The target was beta-hydroxyacyl-ACP dehydratase, with this sequence: MITVAEIKRMLPHRYPMLLVDRVTELVPGERASGLKAVTCNEPWYEGMPDTASEEDYHYPWTVLIESWCHVAGVLVTWDRPNPDVRSGKAMLLGGISDAEFHRPVVPGDVVEHHVRLARRVGETYVFEGESLVGKETALTIGRLTMTMRPASDLAAPPMSAPPTSAPPAAEPRVPGPSLPDPPVPDPL

The starting design was a 65-residue minibinder: GIEELEKEIEEILKNDPMTPETIVKLMKLADKLLIMYSEKGFDVEMVPVFDDDNNIIMFIPRKKQ

Structure prediction before any mutation:
Amino acid sequence: MITVAEIKRMLPHRYPMLLVDRVTELVPGERASGLKAVTCNEPWYEGMPDTASEEDYHYPWTVLIESWCHVAGVLVTWDRPNPDVRSGKAMLLGGISDAEFHRPVVPGDVVEHHVRLARRVGETYVFEGESLVGKETALTIGRLTMTMRPASDLAAPPMSAPPTSAPPAAEPRVPGPSLPDPPVPDPL
Amino acid sequence: GIEELEKEIEEILKNDPMTPETIVKLMKLADKLLIMYSEKGFDVEMVPVFDDDNNIIMFIPRKKQ
Repeated sequence: MITVAEIKRMLPHRYPMLLVDRVTELVPGERASGLKAVTCNEPWYEGMPDTASEEDYHYPWTVLIESWCHVAGVLVTWDRPNPDVRSGKAMLLGGISDAEFHRPVVPGDVVEHHVRLARRVGETYVFEGESLVGKETALTIGRLTMTMRPASDLAAPPMSAPPTSAPPAAEPRVPGPSLPDPPVPDPL
Repeated sequence: GIEELEKEIEEILKNDPMTPETIVKLMKLADKLLIMYSEKGFDVEMVPVFDDDNNIIMFIPRKKQ
């Protein structure tokens, strides 16, 4: 059992991007599982009007994916803590394939992330797994690639350029039209 | 629509400091954009966002050209 205080010594992520409450299982080089309890007081719900619908309280899918990736981060860094990425290596998300959204995550849900290391090639890690709420699947990820890079290689791009460099791996697939149809929130 | 969200995200990235409030706003916009890209069948890549100290703080979807 790895607590949030211990996670903060392993990973650099902080509020509002501190997205894993605990790691419940860690099998080095193989898999990890973590928990995220979703409440009505999440940062994403700030300023929610009294007229808000139930769909307005769906946990953002991008945040759910980030939360899942933080468990993957623990699996990689648990024995090589990197709480200040400026002095070490950073994990870059390379790509996501076969991501499917099965049900929304809402306040009151406890999300269980299950992350498995499928292969490692040098500094590139390939993961797969899912996120569950009880017995129900909320998210499946068929392939997620991350690459460890020295922080010195990640100088900020010019203001007129995209925020960062492209993912390091030339994967045959990136997340896209294979995403399932999640419950669609109305535009703000 | 998509173009309005893309423009809004670009303006935030150019003009705003990466405070907790800005990060929350970006994630909400990124979520809407990811859903809309998925509905249109676009290929998507995930692009990292850096803070002023050059730490990666989040990833944002972008339509693959």

At the outset, the binder's second helix lay across target Tyr15, Pro16 and Met17, continuing over Pro43, Trp44 and the stretch from Pro60 to Val63. The binder's strands reached target Leu92, Leu93 and Glu66, and its Asp53 formed a salt bridge with target Arg86.

Every structure and outcome here was computed, and none was confirmed by experiment. Each mutant was compared with its parent, the best design up to that point.

## Mutant 1: P20L

P20L likely made the binder looser than its parent. Binder Pro20, in the second helix, had rested on target Tyr15. The leucine lay against target Glu46 instead, in a different binding pose. Trading an aromatic neighbor for a charged one may have suited this nonpolar position poorly.

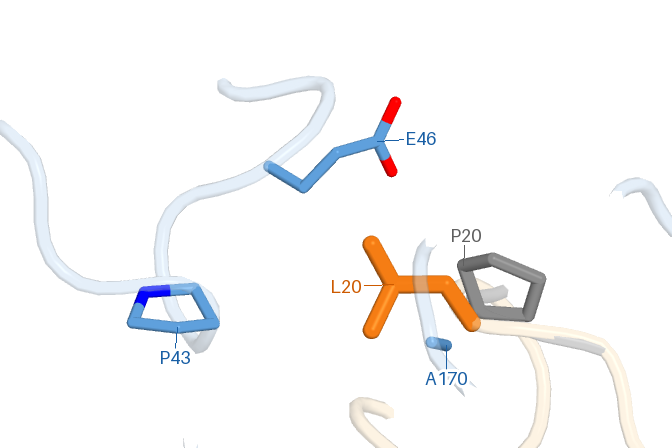
P20L near target Pro43, Glu46 and Ala170, with the old binder overlaid on the new pose, the old side chain gray, the new one orange and target residues blue. In every panel, a dashed line is a polar contact in that particular model; the text counts only contacts that most of the models share.

## Mutant 2: E39L

Set against the parent, E39L was predicted to be worse. Binder Glu39, farther along that helix, had no stable contact with the target, and the mutant could not be placed with confidence. The contacts offered no explanation.

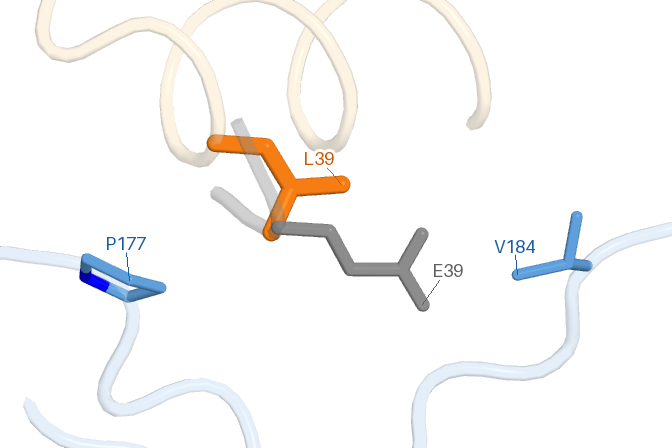
E39L with target Pro177 and Val184.

## Mutant 3: M46F

Our calculations indicated that M46F strongly favored complex formation. Binder Met46, in the first strand, had leaned on target Leu93. After a shift in pose, the phenylalanine met target Ile96 and Pro172. A broad, rigid ring probably covered this nonpolar surface better than flexible methionine could. This mutant became the parent.

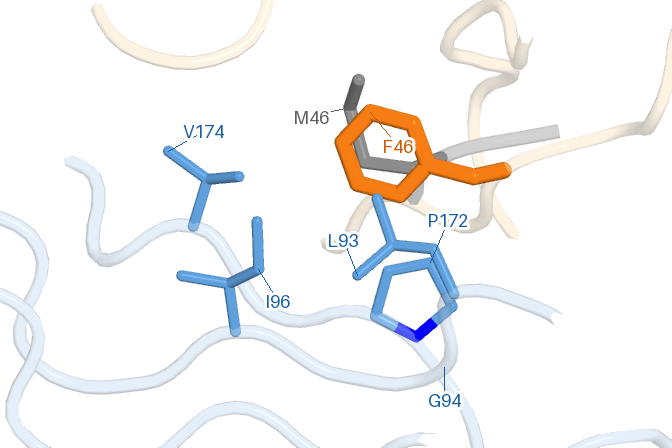
M46F among target Leu93, Gly94, Ile96, Pro172 and Val174.

## Mutant 4: P20L, M27Q, S38F

With P20L, M27Q and S38F together, the modelled complex weakened greatly. The pose changed, and binder Leu20 only grazed the target. Binder Gln27 kept target Trp44 and Val63 and hydrogen-bonded to Thr62, but lost Met17. Binder Phe38 reached target Ile96, Ala99 and Phe101, yet that new packing did not rescue the combination. P20L had already fared poorly alone, though the blame here could not be divided.

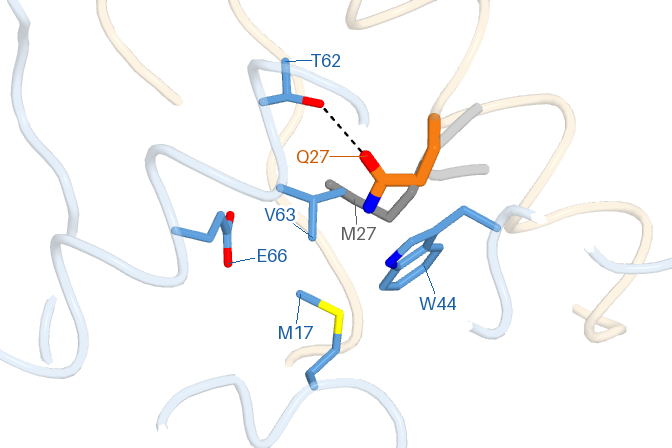
M27Q beside target Met17, Trp44, Thr62, Val63 and Glu66.

## Mutant 5: F46H

For the binder carrying F46H, predicted association was disfavored relative to the parent. Binder Phe46 had covered target Ile96 and Pro172, whereas histidine held no lasting contact. A ring alone was apparently insufficient, since this smaller, more polar one offered less to a hydrophobic patch.

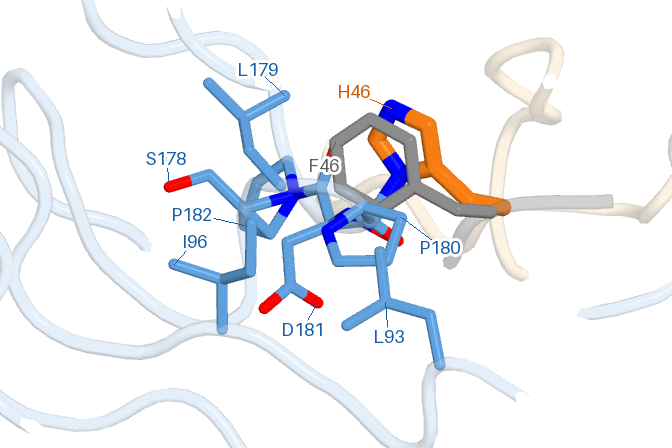
F46H with target Leu93, Ile96 and the Ser178 to Pro182 segment.

## Mutant 6: E39V, E45D, F46I

E39V, E45D and F46I likely made a much looser binder. Binder positions 39 and 45 had no consistent target partner before or after. Binder Ile46 gave up target Ile96 and Pro172 for Leu93, the contact methionine had made. That suggested position 46 needed size and shape as well as hydrophobicity, although the other substitutions may have contributed.

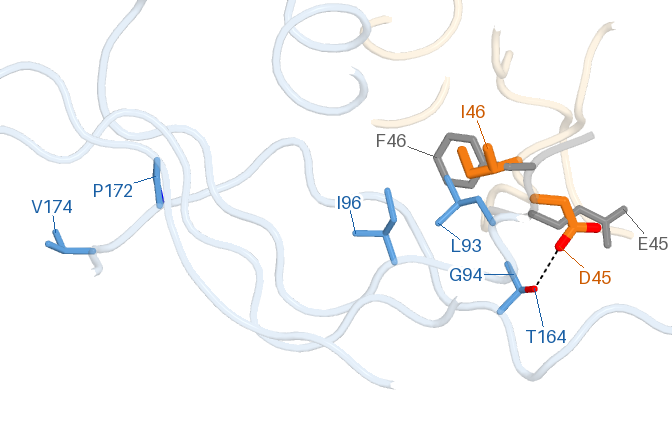
F46I and E45D with target Leu93, Gly94, Ile96, Thr164, Pro172 and Val174.

## Mutant 7: L34D

The computed comparison put L34D far below the parent. Binder Leu34, in the second helix, had sat against target Thr62, and with aspartate no reliable pose emerged. Replacing a hydrophobic interface residue with a short, charged one plausibly cost packing and made the site harder to strip of water.

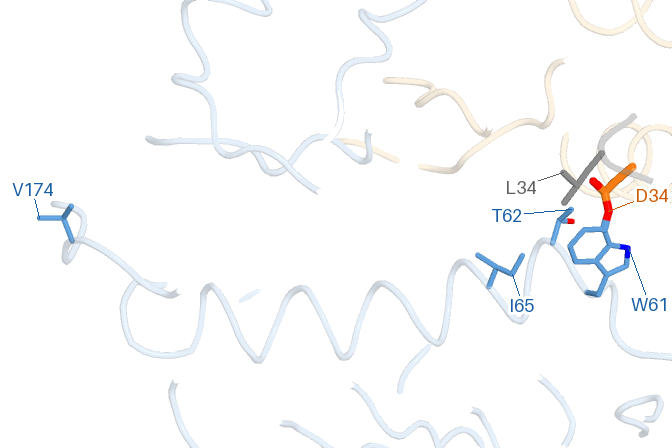
L34D near target Trp61, Thr62, Ile65 and Val174.

## Mutant 8: F59H

Our calculations indicated that F59H favored complex formation. Binder Phe59, in the second strand, had contacted target Glu66 and Leu93, with its backbone hydrogen-bonded to Glu66. Histidine kept all this and added hydrogen bonds to Glu66 and the Leu93 backbone. Here a polar ring had partners, which probably explained the gain.

The pose also shifted, bringing binder Ala30 onto target Thr62, binder Leu34 onto target Trp61, and binder Asp31 into a hydrogen bond with target His58. F59H was carried forward.

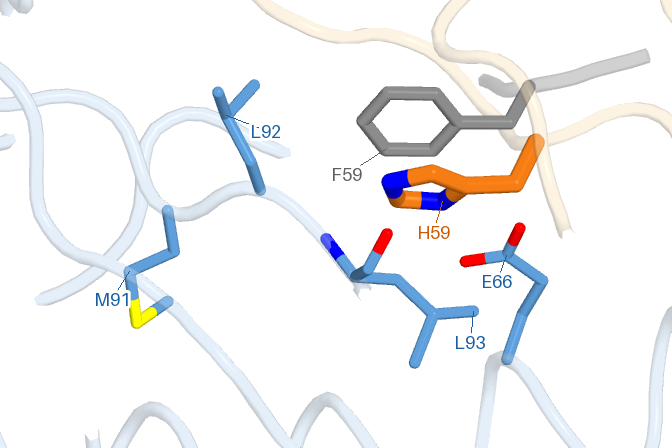
F59H beside target Glu66, Met91, Leu92 and Leu93.

## Mutant 9: M36K

After M36K, the modelled complex held about as before. Neither side chain at this binder helix position engaged the target steadily, which probably left room for a charge. A few contacts changed elsewhere as the pose shifted, and the parent was retained.

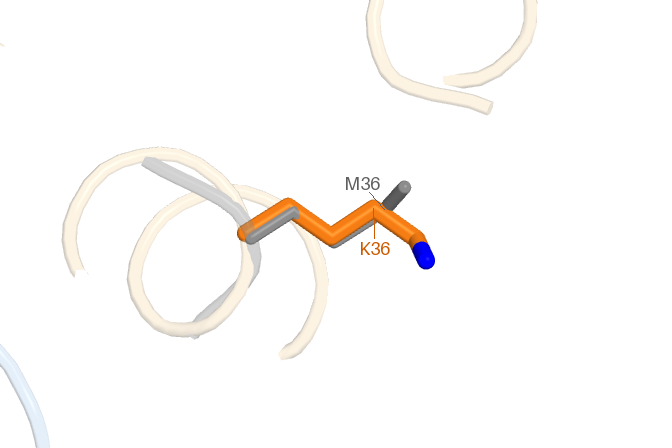
M36K with the old binder overlaid on the new pose and no target residue close enough to draw.

## Mutant 10: M27E, I35K, V44S

With M27E, I35K and V44S, predicted association was on par with the parent. Binder Glu27 preserved much of methionine's packing and added a hydrogen bond to target Thr62, but brought its negative charge close to target Glu66. Binder Lys35 gained contact with target Trp61, while binder Ser44 just brushed target Ile96. Gains and costs may have cancelled, and none of these substitutions was kept.

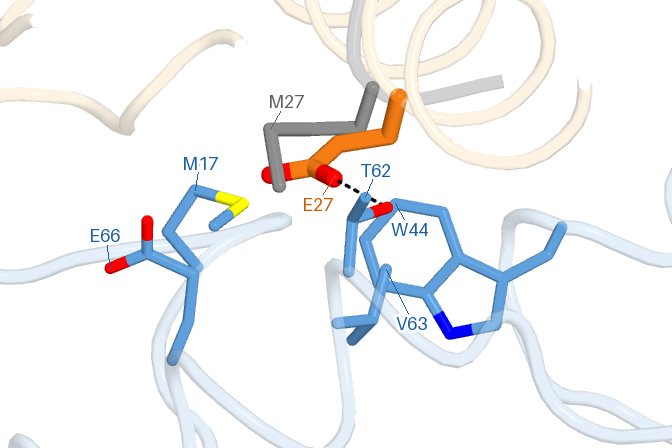
M27E among target Met17, Trp44, Thr62, Val63 and Glu66.

## Mutant 11: E39D

E39D likely left the binder neither tighter nor looser. Like glutamate, binder Asp39 found no regular target partner. Both earlier mutants with a hydrophobic residue here had fared worse, one with other substitutions, so the position may prefer a polar side chain. The parent stayed.

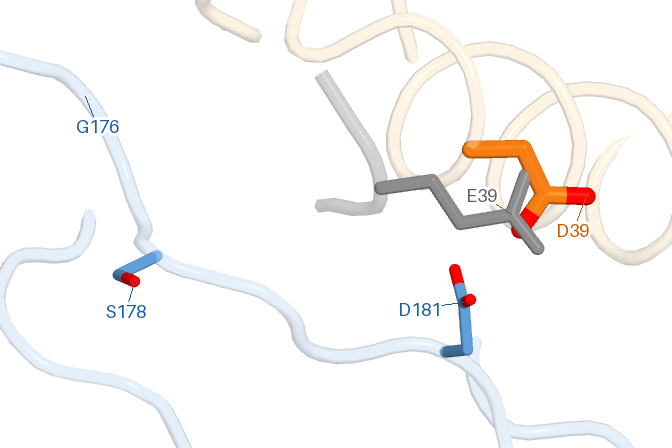
E39D with target Gly176, Ser178 and Asp181.

## Mutant 12: V24L

Against the parent, V24L was computed to be roughly equivalent. Binder Val24 had nestled against target Pro16, Pro43 and Trp44. In a different pose, leucine met target Gly47 and Met48 instead. The larger side chain seemed to exchange one patch for another without benefit, and it was not adopted.

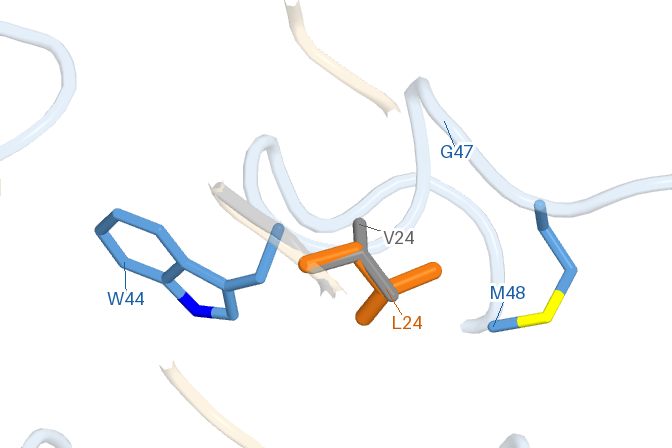
V24L near target Trp44, Gly47 and Met48, with the old binder overlaid on the new pose.

## Mutant 13: L33I

Our calculations indicated that L33I was about neutral toward complex formation. This binder helix position lacked a steady target contact with either residue, so a conservative swap presumably mattered little. Binder Phe50 picked up target Leu92 as the pose shifted, but the parent remained in place.

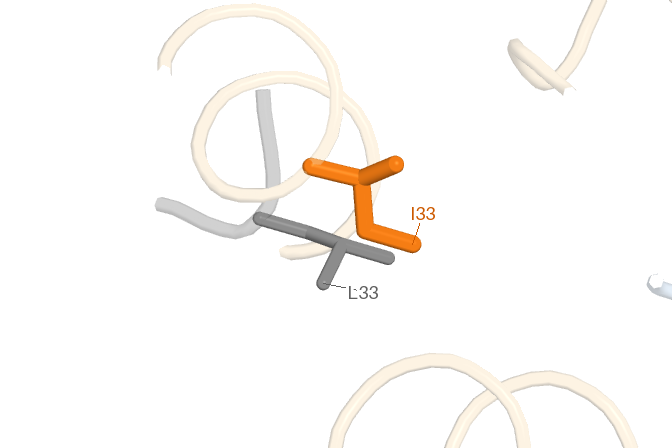
L33I, with no target residue near enough to draw.

## Mutant 14: M27V, D31N, F50E

Owing to M27V, D31N and F50E together, the modelled complex strengthened. Binder Val27 kept target Trp44 and Val63, trading Met17 and Thr62 for Pro60. Binder Asn31 lost aspartate's hydrogen bond to target His58, but bonded to the backbone of both Trp61 and Thr62. A neutral amide, able to donate and accept hydrogen bonds, may have suited that backbone. Binder Glu50 still touched target Leu154, as phenylalanine had.

In the shifted pose, binder Phe42 gained packing on target Ile96 and a backbone hydrogen bond with target Asp98. No single substitution could be credited, and all three were carried forward.

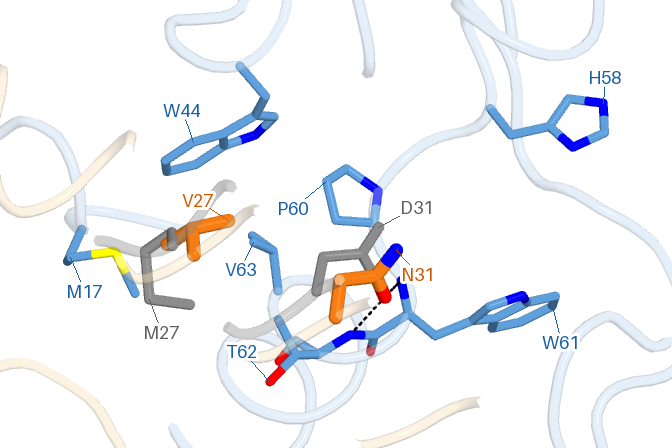
M27V and D31N with target Met17, Trp44, His58, Pro60, Trp61, Thr62 and Val63.

## Mutant 15: L34V, F42W, N54E

For the binder carrying L34V, F42W and N54E, predicted association matched the parent's fairly closely. Binder Val34 kept target Thr62 and Phe101 but lost Trp61. In a binder loop, Trp42 retained target Ile96, Ala99 and Phe101, added Ser97, and bonded to the backbone of Ala99 instead of Asp98. Binder Glu54 lost a marginal contact with target Leu154. Hydrophobic packing largely survived, perhaps explaining the tie, and the parent was kept.

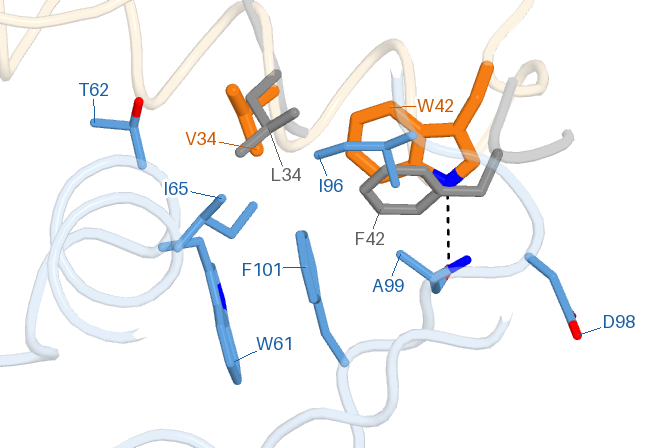
F42W and L34V with target Trp61, Thr62, Ile65, Ile96, Asp98, Ala99 and Phe101, with the old binder overlaid on the new pose.

## The resulting design

The best design was mutant 14, which carried M27V, D31N, M46F, F50E and F59H. It was predicted to bind far better than the starting design, with a confidently modelled interface.

Its sequence was: GIEELEKEIEEILKNDPMTPETIVKLVKLANKLLIMYSEKGFDVEFVPVEDDDNNIIMHIPRKKQ

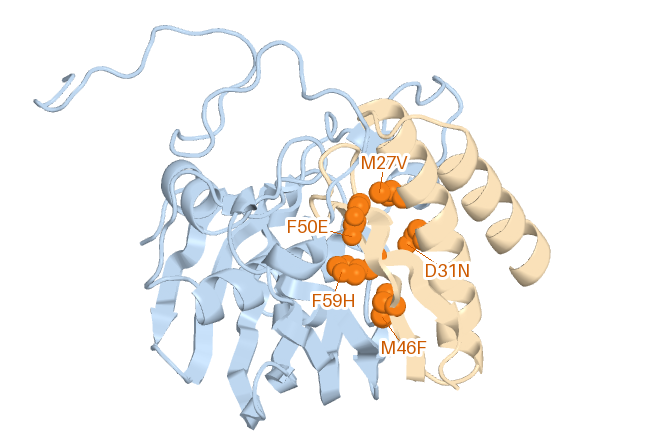
The whole final complex, with the target pale blue, the binder pale orange and side chains that differ from the start as orange spheres.

## What this target wanted

The predictions favored a hydrophobic helix face, with binder Pro20, Ile23, Val24, Val27 and Leu34 covering the target around Pro16, Trp44 and Trp61 to Val63. Within that face, binder Asn31 hydrogen-bonded to the target backbone. Binder Phe42, Val44 and Phe46 made backbone hydrogen bonds along the target from Gly94 to Asp98, while the salt bridge from binder Asp53 to target Arg86 persisted.

The clearest preferences were for two different rings: a large, nonpolar phenylalanine at binder position 46, against target Leu93 to Ile96, and a hydrogen-bonding histidine at 59, beside target Glu66. The predictions argued against aspartate at binder position 34, histidine and probably isoleucine at 46, and leucine at 20 or 39.